# Designing a minibinder for an Ancylobacter DUF930 protein

Target, from a DUF930 domain-containing protein of Ancylobacter: MIRATRMLSEQALDSPRSRGLRRSLATLAGDERMAQLCDLEAMEQVQAWNASFQPDRLVDYALSDTRMEGDTLVAHGGAFRSRRQWYEISFRCELDPSQRKVIGFAFHVGEAIPRDEWAIDNLAASR

Starting binder, 71 residues: DFRDARRYLRDIFNFNIYSFLRDPDSDDDDFESLFFLIAKYMDKAESGDGSSESLEIILQKIQKLFEKLEQ

This is the structural model for those sequences.
Amino acid sequence: MIRATRMLSEQALDSPRSRGLRRSLATLAGDERMAQLCDLEAMEQVQAWNASFQPDRLVDYALSDTRMEGDTLVAHGGAFRSRRQWYEISFRCELDPSQRKVIGFAFHVGEAIPRDEWAIDNLAASR
Amino acid sequence: DFRDARRYLRDIFNFNIYSFLRDPDSDDDDFESLFFLIAKYMDKAESGDGSSESLEIILQKIQKLFEKLEQ
């Protein structure tokens, strides 16, 4: 896994323009808020790691269910979309004790997912 | 079914966060309304405060907003 040295999701949300979004995130139940923050972090980190990726969607449960380990969200079988292609991703995403910001992140980008597998891998609900 | 709606709404929220943040010229009011309605739906569904009729109305508004934003 690649370990991130700097969290990117907090910065992405740290603007006056995102005030309403931050409020809506704060209203979500803790597990949904954790998922949204971790998925955003994953997409930001993939793009920062390799600029040829332009992630615009992520399904953290695409290939297998996620697991919660205290304040850590673990995605063993996620998928992200970049340039109309889905790729495998796995990650570990640590949140602070209040579950409101990402404080640690590690990930692995896998192979492109063949198109004939998209419907089977829970990607049919994605646009 | 709330389980199916939860996954759908999670995916919509995720997709539209990234669209919102990447496009500073986007319609901020529609995006903020979408995020607000999704959060409201999930809060009401999880707490048991919402009737199935009121939750369906919120979901219809979410779907309409999402379709608008996809244009």
């Amino acid at each position: 896994m690649i370990r991130a040295t700097r969290m990117l999701s907090e910065q992405a949300l740290d603007s006056p323009r995102s005030r309403g979004l931050r409020r809506s995130l704060a209203t979500l139940a803790g597990d949904e808020r954790m998922a949204q923050l971790c998925d955003l972090e994953a997409m930001e980190q993939v793009q920062a790691w390799n600029a040829s990726f332009q992630p615009d969607r992520l399904v953290d449960y695409a290939l297998s269910d996620t697991r919660m380990e205290g304040d850590t969200l673990v995605a063993h079988g996620g998928a992200f979309r970049s340039r109309r292609q889905w790729y495998e991703i796995s990650f570990r995403c640590e949140l602070d004790p209040s579950q409101r910001k990402v404080i640690g992140f590690a990930f692995h980008v896998g192979e492109a997912i063949p198109r004939d597998e998209w419907a089977i891998d829970n990607l049919a609900a994605s646009r | 079914d709330f389980r199916d709606a939860r996954r759908y709404l999670r995916d919509i929220f995720n997709f539209n966060i990234y669209s919102f943040l990447r496009d500073p010229d986007s319609d901020d009011d529609d995006f903020e309304s979408l995020f607000f309605l999704i959060a409201k739906y999930m809060d009401k569904a999880e707490s048991g405060d919402g009737s199935s009729e009121s939750l369906e109305i919120i979901l219809q508004k979410i779907q309409k907003l999402f379709e608008k934003l996809e244009q």

The target site combines hydrophobic side chains (L21, L25, L28, L40, M43) with polar and charged ones (R17, E32, Q36, Q47, R57, D60). The binder meets it mainly through helix 1, helix 2 and the loop between them.

Nothing here is measured: the structures are computed, and every outcome is inferred from them. Each mutant is made from the best design so far and compared with it.

## Mutant 1

How does P24→Y/A39→F alter the interaction with the target?

Prediction: It is greatly diminished.

Binder A39 in helix 2 fits against target S24, T27 and L28, while the loop residue P24 only grazes target R17. The mutant has no reliable bound arrangement. A phenyl ring may be too large for the alanine's space, though losing the rigid proline could also matter.

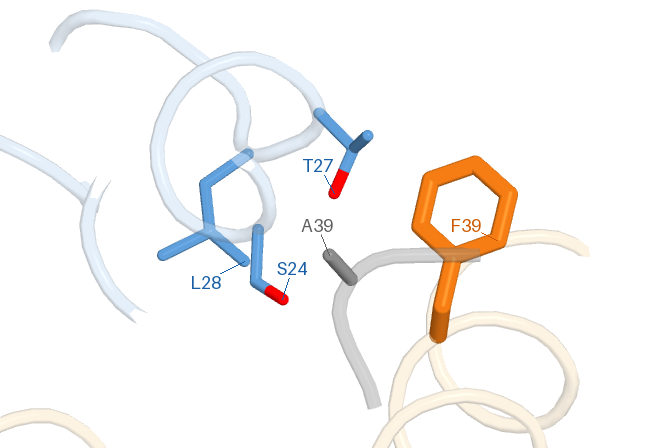
A39→F beside target S24, T27 and L28, with the old side chain gray, the new one orange and target residues blue. Only one of the repeated predictions is pictured each time, with dashes for its possible hydrogen bonds; a bond that most other predictions lack is treated as absent in the text.

## Mutant 2

Is F13→R/L21→H beneficial, detrimental or neutral?

Prediction: Strongly detrimental.

Both positions lie in helix 1. Binder F13 rests against target L21, L25, L28 and Q36, and binder L21 against target A12 and L40. The mutant cannot be placed with confidence, plausibly because charged and polar groups are costly to bury among leucines.

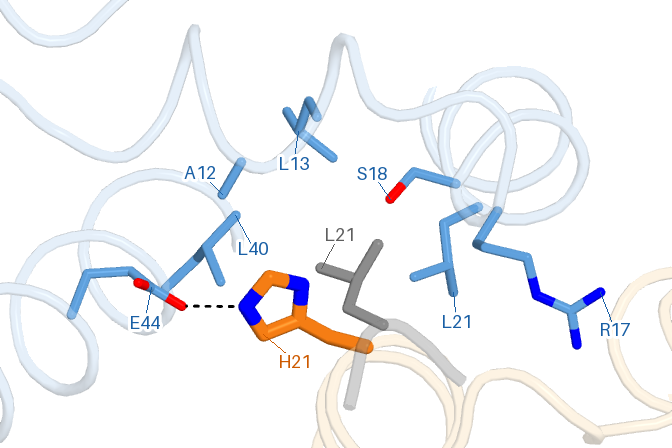
Binder L21→H near target A12, L13, L21 and L40.

## Mutant 3

Does F13→T/L21→H/S26→N/E70→W raise, lower or preserve binding?

Prediction: It lowers it sharply.

The same hydrophobic pair is replaced, along with binder S26, which hydrogen-bonds to target R17, and the peripheral E70. No dependable complex emerges. Threonine is uncharged but probably covers the leucines poorly; the shared L21→H is equally suspect.

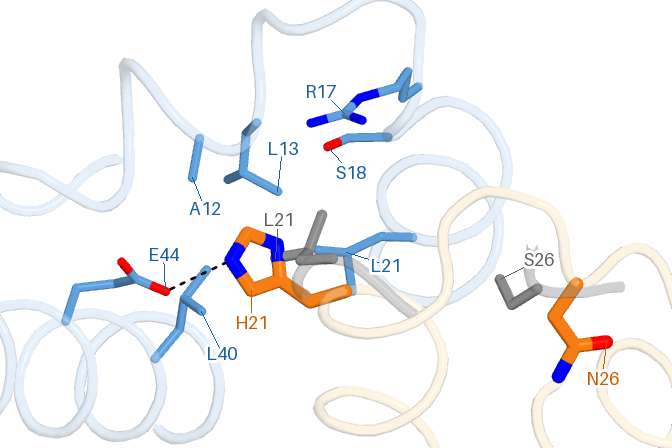
Binder L21→H/S26→N with target residues including R17, L21 and L40.

## Mutant 4

What does D11→E/F20→N/M42→V/E70→N do to the interaction?

Prediction: It weakens it greatly.

Binder F20, late in helix 1, lies against target R17, S18 and L21. Binder D11 hydrogen-bonds to target Y61, and M42 touches target L28 and E32. The mutant's position is uncertain. Losing the F20 ring is a plausible cause, but no change is isolated.

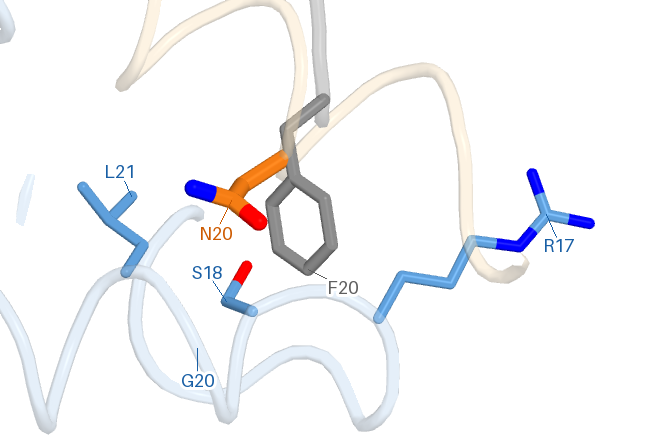
F20→N beside target R17, S18, G20 and L21.

## Mutant 5

Which label fits F20→W/E46→Q: beneficial, detrimental or neutral?

Prediction: Detrimental, by a wide margin.

Glutamine removes binder E46's negative charge from beside target D31, which should ease repulsion. Yet the mutant finds no convincing placement. Together with mutant 4, this suggests that the space by target R17 and L21 suits phenylalanine's particular size and shape.

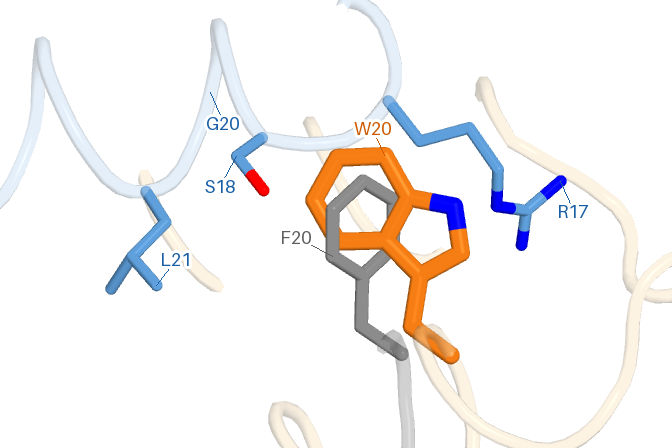
F20→W beside target R17, S18, G20 and L21.

## Mutant 6

Is binding raised, lowered or preserved by R6→N/E32→Y?

Prediction: It is much lower.

Binder R6 in helix 1 touches target E32, a contact the shorter asparagine loses. In helix 2, the new Y32 lies against target G20 and hydrogen-bonds to the backbone of target R17. Those gains may not offset removing a positive charge near an acidic patch.

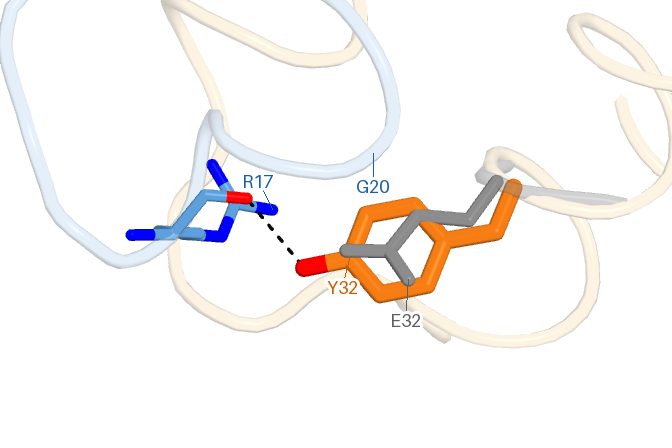
Binder E32→Y beside target R17 and G20.

## Mutant 7

How does R6→Y/F36→Y/M42→D/E70→F affect the interaction?

Prediction: It is severely diminished.

The mutant has no trustworthy bound structure. Binder R6 is again lost, and aspartate replaces M42 beside target L28 and E32, where a negative charge is probably unwelcome. Binder F36 hydrogen-bonds to target S24 through its backbone, so the effect of its added hydroxyl is unclear.

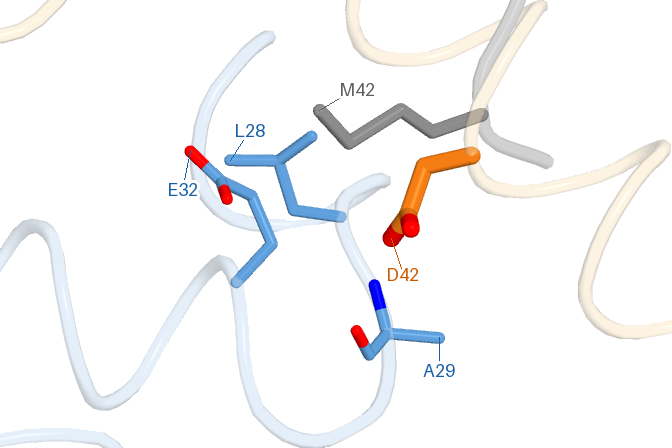
M42→D near target L28, A29 and E32.

## Mutant 8

Is F15→Y/M42→S beneficial, detrimental or neutral?

Prediction: Beneficial.

Binder Y15 lies against target R57 as phenylalanine did. S42 in helix 2 keeps the contact with target L28, leaves target E32 and hydrogen-bonds to the backbone of target A29. Binder D43 now touches target T27, while binder L21 loses target A12.

A small, neutral hydrogen-bonding group may suit position 42, although either change could account for the gain. Both carry forward in the new best design so far.

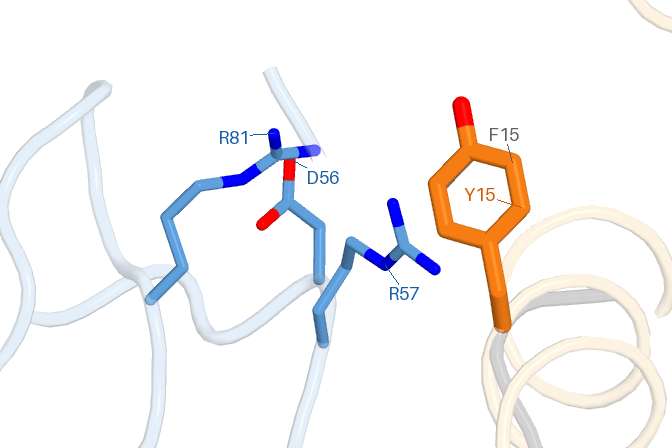
F15→Y beside target D56, R57 and R81.

## Mutant 9

Does D23→E/F35→Y raise, lower or preserve binding?

Prediction: It lowers it substantially.

Binder E23 retains the loop's backbone hydrogen bond to target R17, and Y35 in helix 2 still meets target L21. Elsewhere, contacts shift: binder F36 loses its hydrogen bond to target S24, and S42 leaves target L28. Helix 2 may sit less well, but the contacts do not fully explain so large a drop.

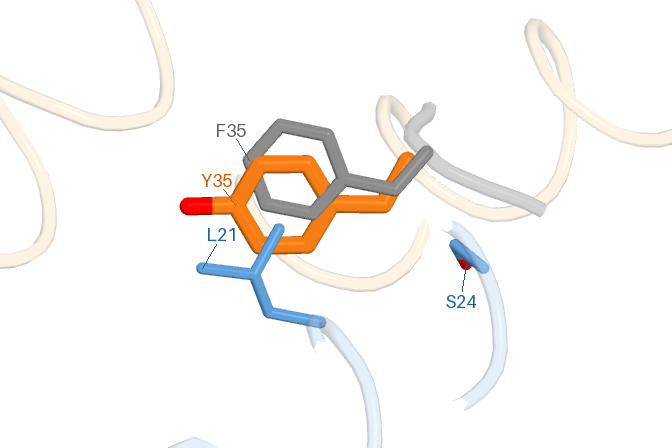
F35→Y beside target L21 and S24.

## Mutant 10

How does R7→F/Y18→F alter the interaction?

Prediction: It is essentially unaltered.

Binder F7 stays against target Y61 but cannot keep the salt bridge to target D65. F18 loses the hydrogen bond to target Q47 and contact with D56, keeps M43 and P55, and gains L40. Binder R6 also loses a salt bridge to target D31. Hydrophobic contact may compensate for these polar losses. Neither change is kept.

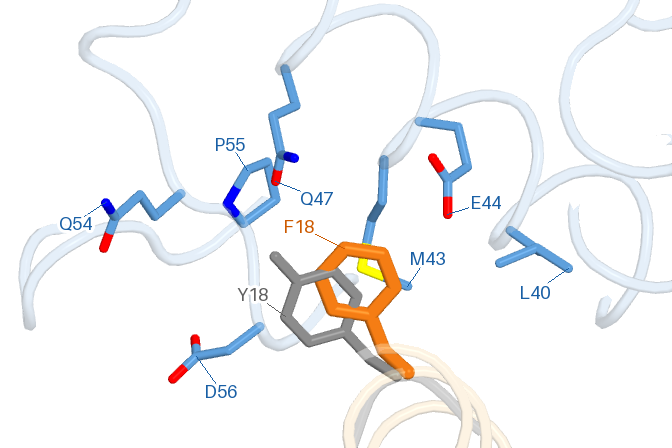
Y18→F among target L40, M43, Q47 and P55.

## Mutant 11

Would R6→W/L21→M/D28→F/I38→L be beneficial, detrimental or neutral?

Prediction: Highly detrimental.

These changes remove the charges that pair binder R6 with target D31 and E32, and binder D28 with target R17. They also reshape binder L21, next to target L40, and I38, which only brushes the target. No reliable complex results. The lost salt bridges are likely contributors, so methionine at 21 cannot be judged alone.

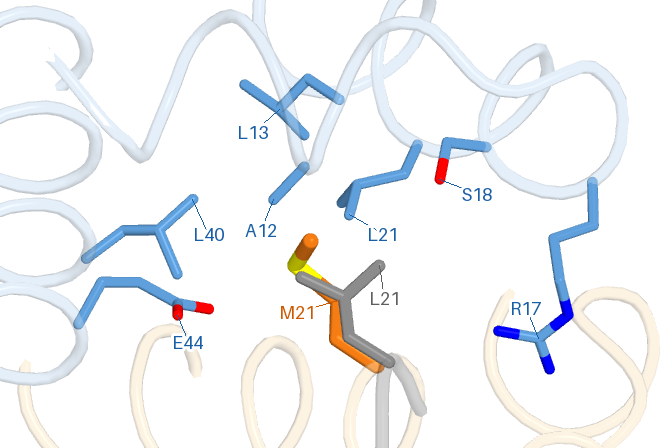
Binder L21→M near target A12, L13, L21 and L40.

## Mutant 12

Does R10→Y/L21→I raise, lower or preserve binding?

Prediction: It lowers it greatly.

Binder R10 in helix 1 forms salt bridges with target E32 and D60 and touches A35. Tyrosine cannot supply that charge, and isoleucine at 21 branches closer to the backbone than leucine. Either could explain why the mutant's placement is unresolved.

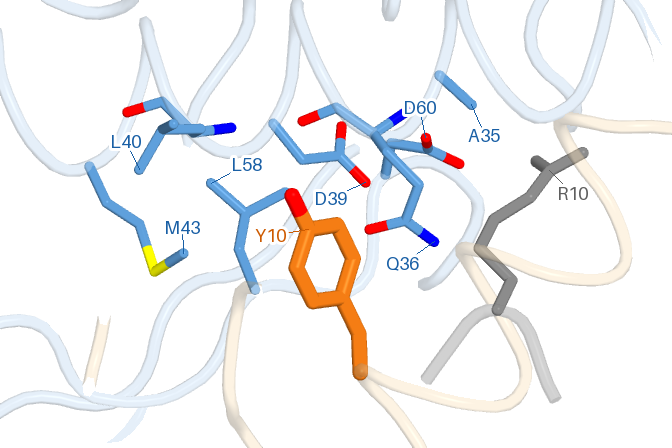
R10→Y, laid onto the earlier design's pose, near target A35, Q36, D39 and D60.

## Mutant 13

What happens to the interaction with N14→Q/Y15→W/R22→K/F35→Y?

Prediction: It is much diminished.

Binder Q14 keeps the hydrogen bond to the target L58 backbone, loses the one to Q36, and reaches D39 and M43. K22 pairs with target E44, and Y35 adds target S24. However, W15 scarcely reaches target R57, binder D11 loses its hydrogen bond to target Y61, and R7 leaves target D65. The larger side chains may displace helix 1 despite the new contacts.

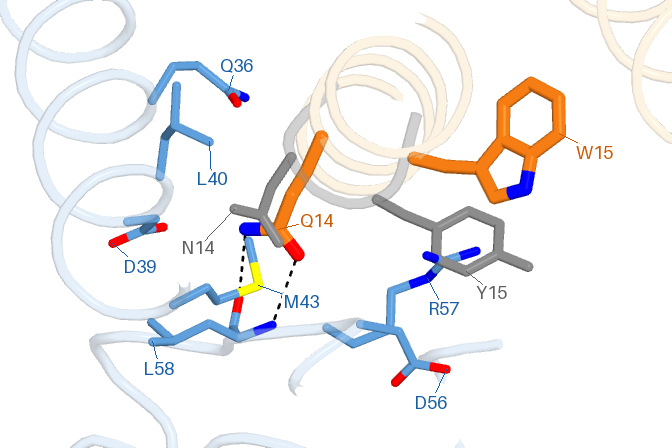
N14→Q/Y15→W near target Q36, D39, R57 and L58.

## Mutant 14

Is R7→Y/R22→M/P24→G/F35→L beneficial, detrimental or neutral?

Prediction: Strongly detrimental.

Binder Y7 keeps target Y61 but loses D65, a loss tolerated in mutant 10. Positions 22 and 24 contribute little contact before or after. L35 only skims target L21, which phenylalanine covered, and binder S42 leaves target L28. The smaller side chain at 35 is a reasonable, unproven explanation.

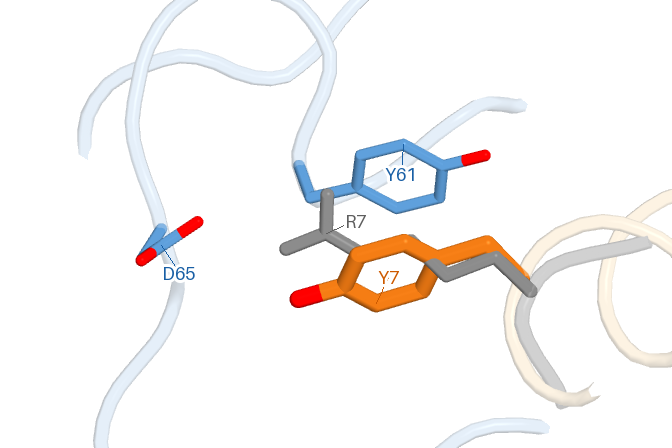
R7→Y beside target Y61 and D65.

## Mutant 15

Does Y8→M/I17→M/Y18→W/P24→G raise, lower or preserve binding?

Prediction: It raises it.

In helix 1, binder M17 keeps target L21 and L40 and extends to L25 and Q36. W18 spreads over target L40, M43, E44, Q47 and D56, trading the hydrogen bond with Q47 for one with the P55 backbone. Binder L21 gains target L13 and L21. M8 and G24 make little or no contact, and binder S26 loses its hydrogen bond to target R17.

Flexible methionine and broad tryptophan probably fill the hydrophobic surface better, though no change is tested alone. All four carry forward in the new best design so far.

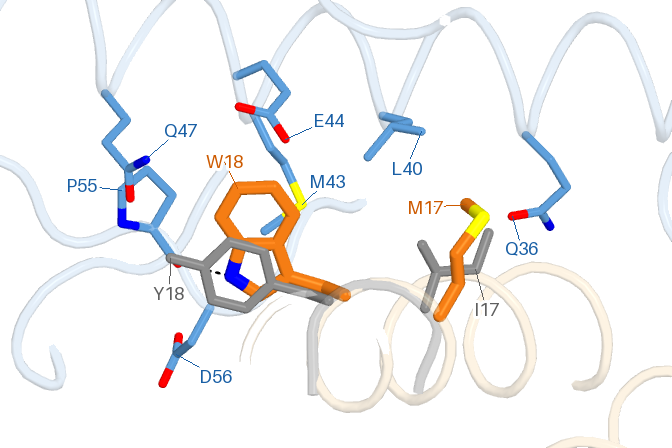
I17→M/Y18→W among target Q36, L40, M43, E44 and P55.

## Mutant 16

How does R6→N/W18→H/F20→Q/L21→D alter the interaction?

Prediction: It is greatly diminished.

Binder R6 can no longer form its salt bridge with target E32, and W18, F20 and L21 give way to polar residues. The mutant lacks a credible bound arrangement. Aspartate seems especially ill-suited to the space among target L13, L21 and L40.

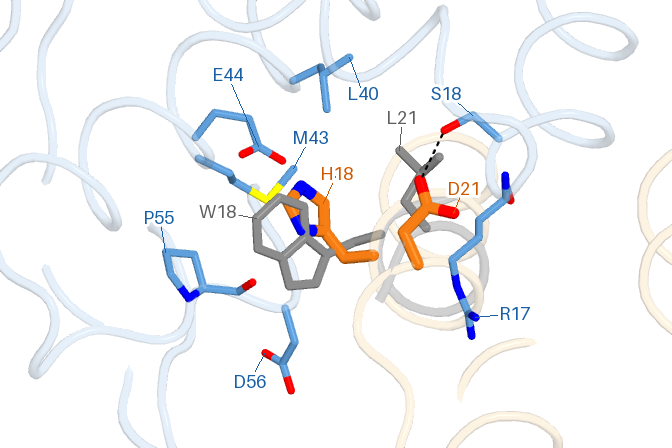
Binder W18→H/L21→D near target R17, L40, M43 and P55.

## Mutant 17

Is I57→A/K61→E beneficial, detrimental or neutral?

Prediction: Neutral.

Both binder positions lie in helix 3 and have no lasting target contact before or after, which probably explains the similar outcome. Neither change is kept.

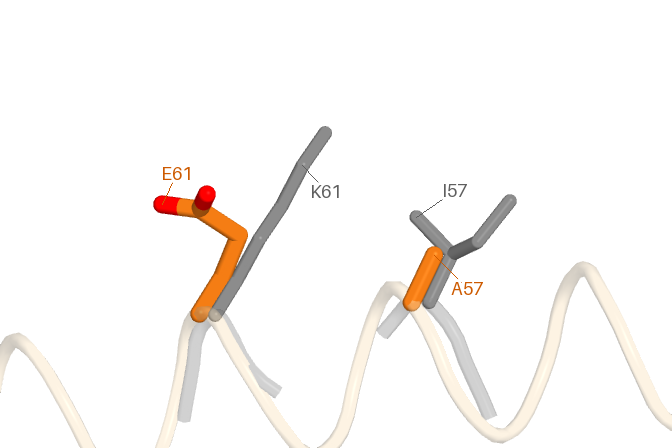
I57→A/K61→E, with no target residue close enough to be drawn.

## What the target wants

The best design overall is mutant 15, which carries Y8→M/F15→Y/I17→M/Y18→W/P24→G/M42→S. It is predicted to bind far better than the start, with a confidently modelled interface.

Final sequence: DFRDARRMLRDIFNYNMWSFLRDGDSDDDDFESLFFLIAKYSDKAESGDGSSESLEIILQKIQKLFEKLEQ

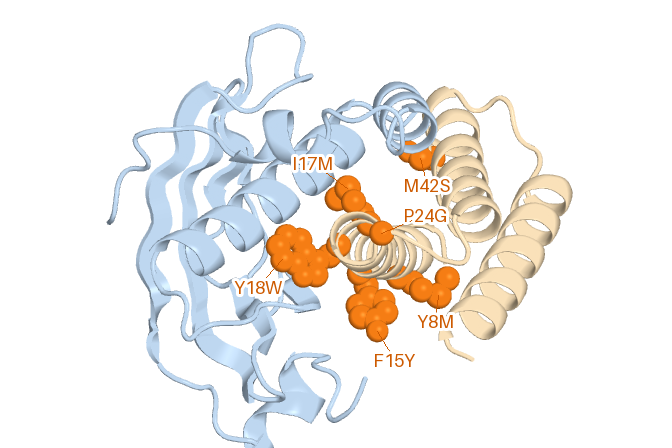
The final complex, with the target pale blue, the binder pale orange and side chains that differ from the start as orange spheres.

Every mutant combines changes, so preferences at individual positions remain inferences. The predictions favor a hydrophobic face on helix 1: binder F13, M17, W18, F20 and L21, covering the target's leucines and M43. Larger side chains appear welcome at 17 and 18, whereas every mutant that replaces F13, F20 or L21 fares much worse.

Around that face, they favor positive charge at binder 6 and 10 for target E32 and D60, an acid at binder 28 for target R17, N14 for hydrogen bonds, and Y15 against target R57. The salt bridge from binder R7 looks more dispensable. In helix 2, they favor phenylalanine at 35, a small residue at 39 and serine at 42, next to target L28 and A29.

The predictions argue against polar residues in the hydrophobic face, bulk at binder 39, an acid at 42, and giving up the salt bridges of binder R6, R10 or D28 for uncharged side chains.